Researcher: The target is a FeoA family protein from Sporomusaceae: MPLVFARIGQKCIIKDFACSCAIRMRMVNMGLVPGCSVEVMNSVNGTLLVKVGQSRIMLENCLAHQIHVH

The starting binder is a nanobody: QVQLQESGGGLVQPGGSLRLSCAASGFTFSEYSISWVRQAPGEGREWVSTIDADGRRRYYADSVEGRFTIARDNVKNTLYLLMDSLKSDDTAVYYCARYSSDRSTDGGYYWGQGTQVTVSS

How does it sit on the target?

Modeller: The model finds no reliable placement for it. All the structures and outcomes we discuss are computed predictions, plausible but unconfirmed by measurement. Numbering runs sequentially along each chain, without an antibody scheme.

Researcher: The first step makes two replacements in the binder, Ile34→Met in CDR1 and Arg103→Tyr in CDR3. What happens?

Modeller: Predicted binding is about the same. Changing one hydrophobic side chain for another and trading a positive charge for an aromatic ring leaves the placement unresolved. The starting design remains the running best.

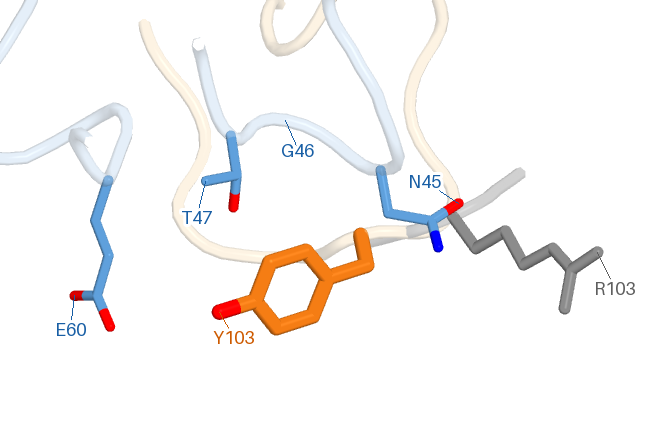
Arg103→Tyr, with the old side chain in gray, the new one in orange, and target residues Asn45, Gly46, Thr47 and Glu60 in blue. Only one of the repeated predictions is pictured each time, with dashes for its possible hydrogen bonds; only those that persist from model to model count as bonds in the text.

Researcher: What about Ser35→Thr in CDR1, Arg57→Tyr in CDR2 and Tyr99→Arg in CDR3?

Modeller: That combination underperforms in silico. In effect, a charge and a ring trade loops, but neither design has a dependable pose, so contacts cannot explain the loss.

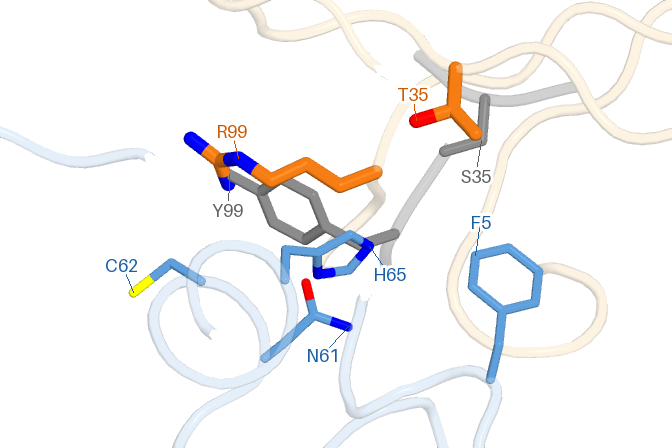
Tyr99→Arg and Ser35→Thr, with target residues Phe5, Asn61, Cys62 and His65.

Researcher: And Tyr99→Val with Arg103→Gln?

Modeller: This variant is less likely to bind than the start, by the model. CDR3 gives up both a ring and a charge, the binder still has no settled position, and either replacement could be responsible.

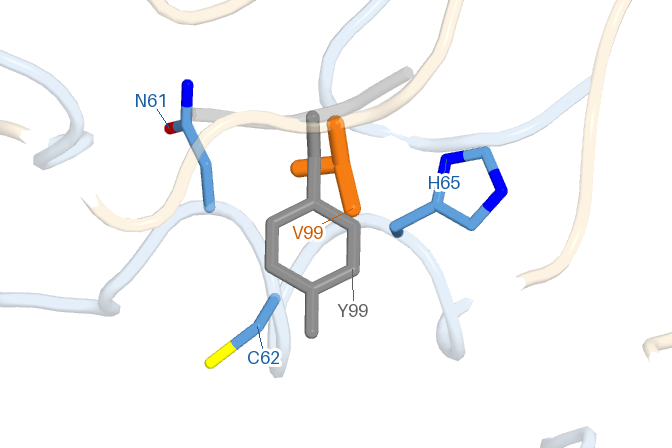
Tyr99→Val, shown with the target's Asn61, Cys62 and His65.

Researcher: What does Tyr99→Ser do alone?

Modeller: It gives a predicted loss. Serine keeps a hydroxyl but lacks the ring, which suggests that bulk or aromatic surface matters at binder position 99, although there is no trustworthy pose to show why.

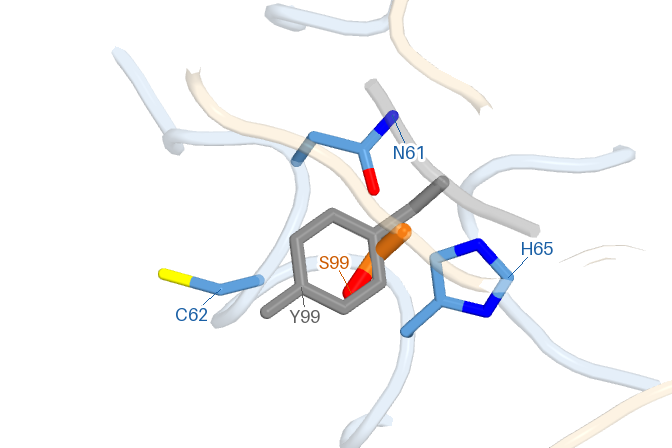
Tyr99→Ser, with target residues Asn61, Cys62 and His65.

Researcher: Next come Tyr59→Thr in CDR2, with Ser101→Arg and Gly108→Lys in CDR3.

Modeller: They leave the prediction essentially level. Shrinking position 59 while adding positive charge to CDR3 produces no clear docking arrangement, so the start stays the running best.

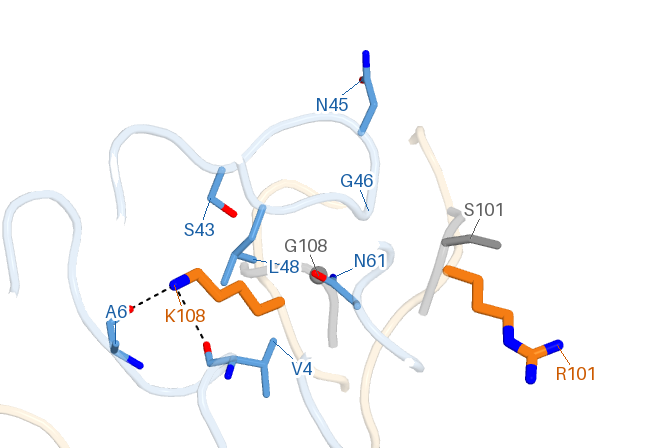
Gly108→Lys and Ser101→Arg, with target residues including Val4, Asn45, Gly46 and Asn61.

Researcher: How do Tyr59→Phe, Ser100→Ala and Arg103→Gly fare?

Modeller: They bring a predicted gain, and all three enter the running best. A credible pose emerges, with the binder's Phe59 resting against the target's Asp16, Ala18 and His68. Its ring offers a flat, nonpolar face suited to an alanine methyl and a histidine ring. Ala100 and Gly103 make no consistent contact, so any contribution may come through the shape of CDR3. The step does not separate the three effects.

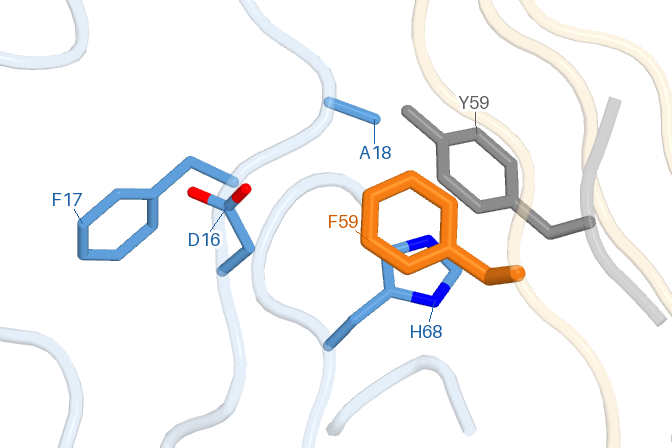
Tyr59→Phe, with the target's Asp16, Phe17, Ala18 and His68.

Researcher: On that design, what follows from Arg57→His, Phe59→Tyr and Tyr99→Arg?

Modeller: A large predicted loss, and the pose becomes uncertain. In the running best, Arg57 forms a salt bridge with the target's Asp16, though it also lies near the target's like-charged Arg24. Tyr99 lies against target residues Asn61, Cys62 and His65 and hydrogen-bonds to the Cys62 backbone. A mostly neutral histidine would probably forfeit the salt bridge, and arginine may substitute poorly for the ring, but the blame cannot be divided.

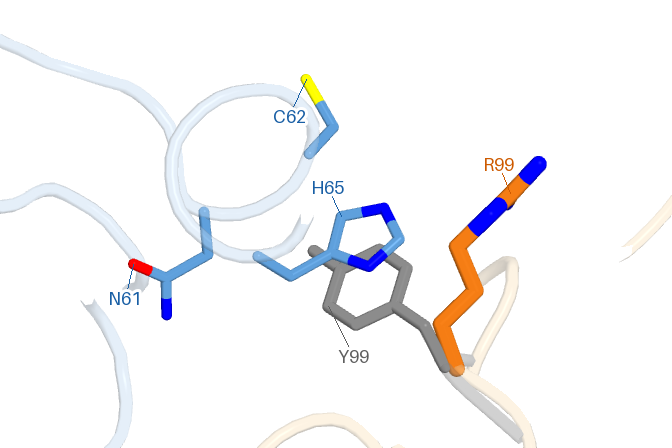
Tyr99→Arg laid onto the earlier design's pose, with target residues Asn61, Cys62 and His65.

Researcher: What about Glu31→Asp in CDR1, along with Phe59→Tyr and Gly103→Arg?

Modeller: The result is a poorer predicted binder, with no dependable placement. Neither Glu31 nor Gly103 is in steady contact beforehand, whereas Phe59 is. Two of these replacements restore starting residues, which hints that Phe59, Gly103 or both help the binder settle.

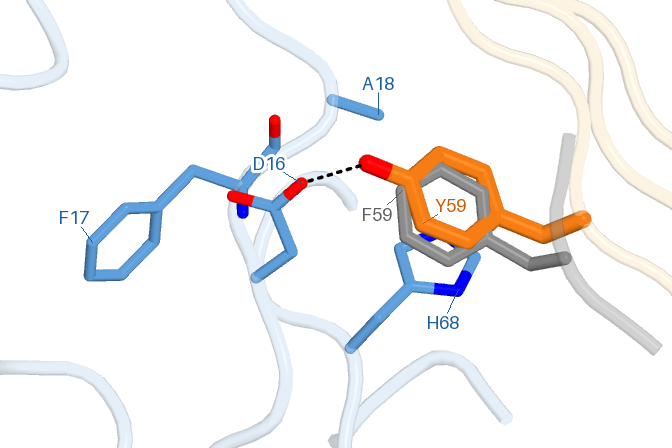
Phe59→Tyr, with target residues Asp16, Phe17, Ala18 and His68.

Researcher: And Phe59→Ser by itself?

Modeller: It is expected to be a weaker binder, and the model can no longer place it reliably. Serine is probably too small to cover the target surface formed by Asp16, Ala18 and His68. With only one replacement, the loss belongs to position 59.

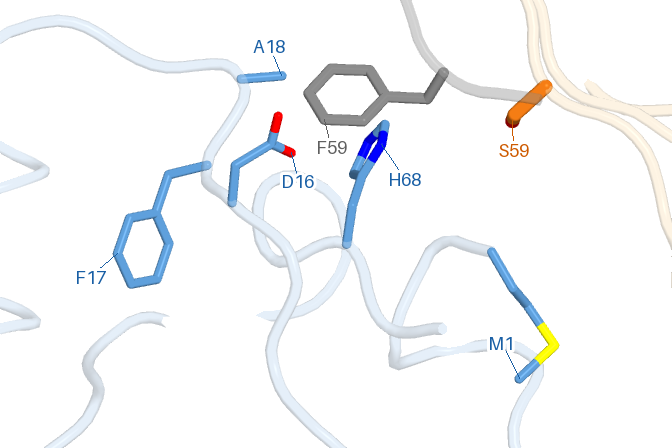
Phe59→Ser, with the target's Met1, Asp16, Phe17, Ala18 and His68.

Researcher: What happens with Tyr99→Phe?

Modeller: There is no appreciable change in silico, so Tyr99 stays. Phenylalanine keeps the contacts with the target's Asn61, Cys62 and His65 but lacks the hydrogen bond to the Cys62 backbone. Taken with the earlier serine result, this suggests that the ring matters more than the hydroxyl.

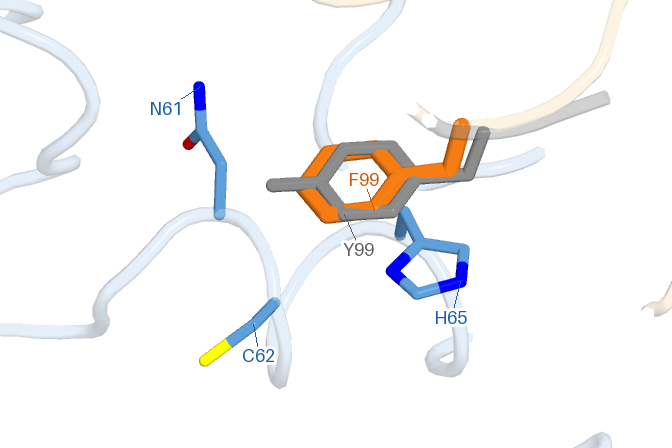
Tyr99→Phe, with target residues Asn61, Cys62 and His65.

Researcher: The next step pairs Asp52→Ser with Phe59→Tyr, both in CDR2.

Modeller: The pair roughly ties the running best in the model and is not kept. Either residue at 52 only grazes the target's Ala18. Tyr59 hydrogen-bonds to the target's Asp16 and still meets Ala18 and His68.

Elsewhere, the backbones of binder residues Ala100, Gly103 and Gly108 gain hydrogen bonds to the target's Asn61, Asn45 and His65, respectively. Meanwhile, the binder's Val37 leaves the target's Phe5, and Tyr99 loses its Asn61 contact and its bond to Cys62. These shifts may cancel out.

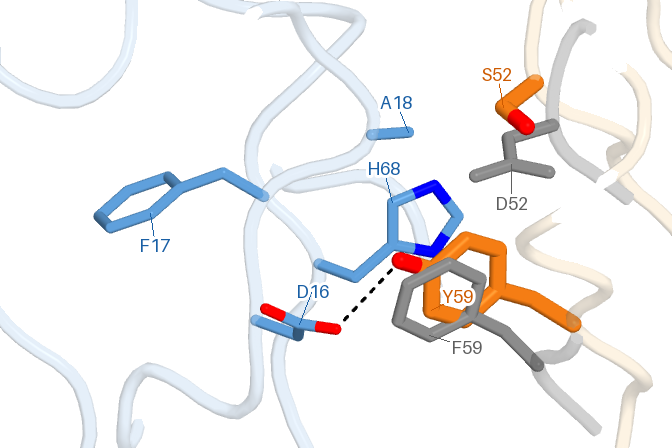
Phe59→Tyr and Asp52→Ser, with the target's Asp16, Phe17, Ala18 and His68.

Researcher: How about Ser33→Lys in CDR1 with Tyr109→Phe in CDR3?

Modeller: That design is far less likely to bind, by the model, and has no clear pose. Beforehand, Ser33 makes no stable contact, while Tyr109 leans on the target's Val4 and Phe5. A long, charged lysine may be hard to accommodate, or the tyrosine hydroxyl may matter. The contacts do not decide between them.

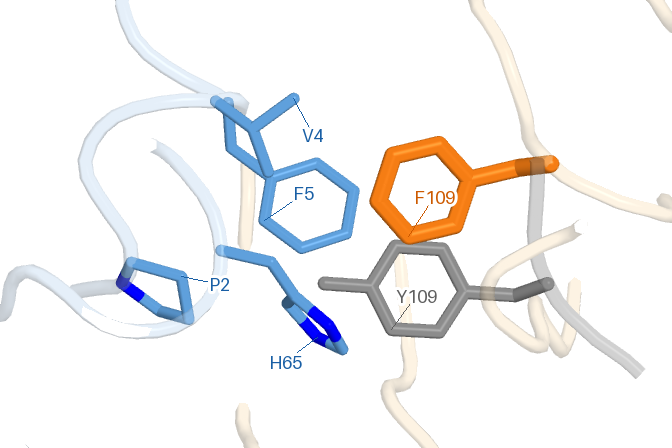
Tyr109→Phe, with target residues Pro2, Val4, Phe5 and His65.

Researcher: What does Ser101→Asp do in CDR3?

Modeller: It outperforms the running best in silico and is carried forward. Serine has no lasting contact, and aspartate only brushes the target's Asn61 and Cys62, so the benefit may be indirect. The binder's Ala100 gains a backbone hydrogen bond to Asn61, its Asp52 settles against the target's Ala18, and its Tyr99 reaches the target's Gln66. In exchange, Tyr99 gives up its Asn61 contact and its bond to Cys62, and Tyr109 leaves the target's Val4. Aspartate may favor a loop shape that fits better overall.

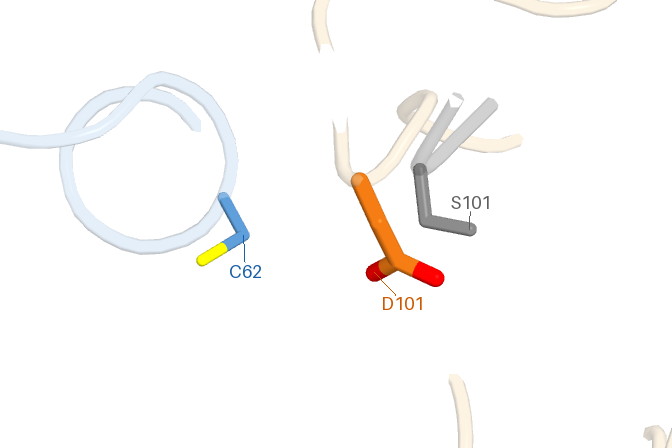
Ser101→Asp, with the target's Cys62.

Researcher: And Ser104→Met with Gly107→Leu, in the same loop?

Modeller: They give a large predicted gain, and both join the running best. Previously, Ser104 has no regular partner and Gly107 just skims the target's His65. Now Met104 lies against the target's Asn45, while Leu107 meets the target's Phe5 and makes a backbone hydrogen bond to His65. Leucine suits a nonpolar aromatic face, and flexible methionine can fit along an asparagine. Burying more surface is a plausible explanation, though neither replacement is tested alone.

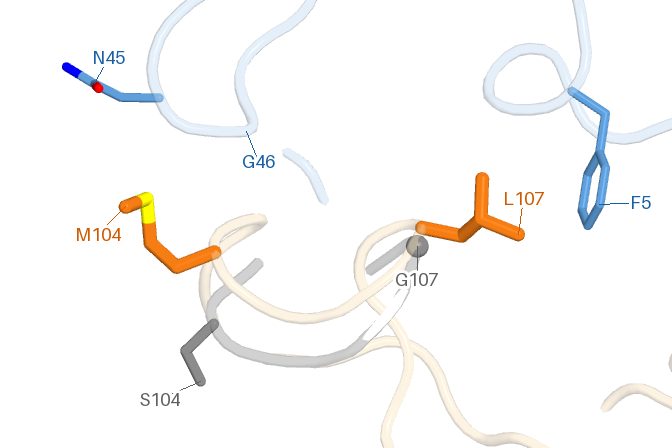
Gly107→Leu and Ser104→Met, with target residues Phe5, Asn45 and Gly46.

Researcher: What does Phe59→Tyr do as a single replacement in this design?

Modeller: It makes a much poorer predicted binder. The ring still touches the target's Asp16, Ala18 and His68, and adds a hydrogen bond to Asp16. Over in CDR3, however, Met104 loses its contact with the target's Asn45, and Leu107 loses Phe5. Accommodating the hydroxyl may shift the binder enough to disturb them. That would fit the earlier tie, when those side chains were absent, although Asp52→Ser complicates the comparison.

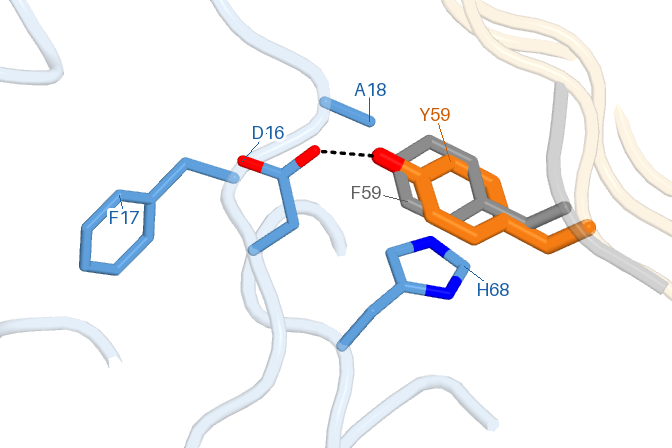
Phe59→Tyr, shown with Asp16, Phe17, Ala18 and His68 of the target.

Researcher: What about Tyr99→Pro with Gly103→Tyr?

Modeller: This pair underperforms by a wide margin in silico. Where Tyr99 spans the target's Cys62, His65 and Gln66, proline reaches only His65, and it also restricts the backbone. Gly103 has only glancing contact with the target's Gly46 and Asn61. Tyr103 sits against Asn45 and Gly46, but Met104 loses its hold on Asn45. Both the missing ring at 99 and competition for Asn45 could contribute.

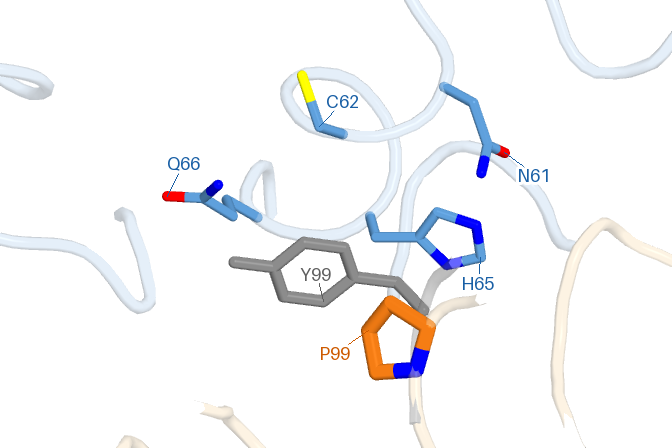
Tyr99→Pro, with target residues Asn61, Cys62, His65 and Gln66.

Researcher: And Ala100→Ser with Gly103→Tyr?

Modeller: That variant is expected to be a weaker binder. Ser100 preserves the backbone hydrogen bond to the target's Asn61, while Tyr103 finds no steady partner in place of glycine's light contacts. The loop may need glycine's flexibility, but the contacts explain little, and serine could share the cost.

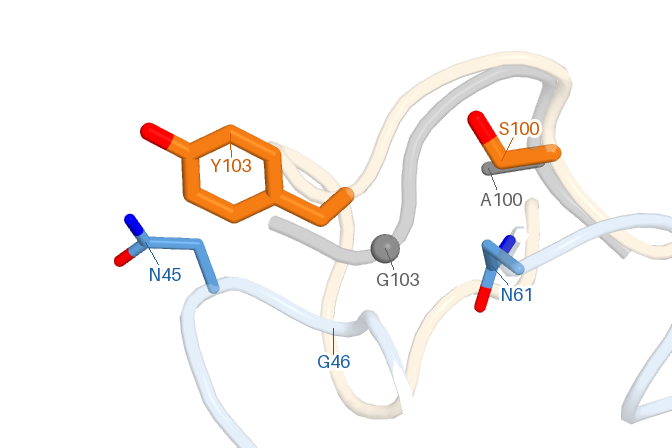
Ala100→Ser and Gly103→Tyr, with the target's Asn45, Gly46 and Asn61.

Researcher: Which design is best overall?

Modeller: The one carrying Tyr59→Phe, Ser100→Ala, Ser101→Asp, Arg103→Gly, Ser104→Met and Gly107→Leu. It is a far better predicted binder than the start, with moderate confidence in its modelled interface. Its sequence is: QVQLQESGGGLVQPGGSLRLSCAASGFTFSEYSISWVRQAPGEGREWVSTIDADGRRRFYADSVEGRFTIARDNVKNTLYLLMDSLKSDDTAVYYCARYADDGMTDLGYYWGQGTQVTVSS

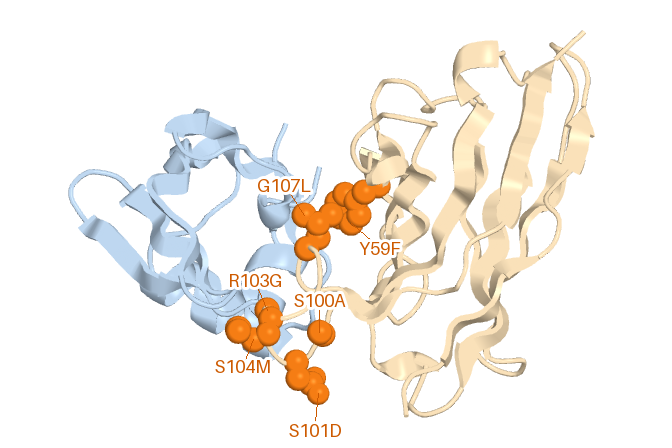
The whole final complex, with the target in pale blue, the binder in pale orange and side chains that differ from the start as orange spheres.

Researcher: So what does this target want from a binder?

Modeller: The predictions favor aromatic and nonpolar side chains, supported by backbone hydrogen bonds. In CDR2, they favor phenylalanine at 59 against the target's Asp16, Ala18 and His68. Nearby, the binder's Arg57 pairs with Asp16, Thr50 meets His68 and Asp52 meets Ala18. Framework Trp47, never varied, covers the target's Met1, Pro2, Phe5 and His68.

In CDR3, they favor a ring at 99 against the target helix bearing Cys62, His65 and Gln66, along with the hydrophobic pair Met104 and Leu107, which reach the target's Asn45 and Phe5. The binder's Tyr109 touches Phe5 and hydrogen-bonds to His65. The backbones of Ala100, Asp102, Leu107 and Gly108 bond to the target's Asn61 or His65, in a loop shape that Asp101 and perhaps Gly103 may support.

They disfavor serine at 59 or 99, and combinations that put arginine, valine or proline at 99, remove Arg57, enlarge Gly103, or pair Lys33 with Phe109. They also disfavor tyrosine at 59 once Met104 and Leu107 are present, where its extra hydrogen bond comes with lost packing elsewhere.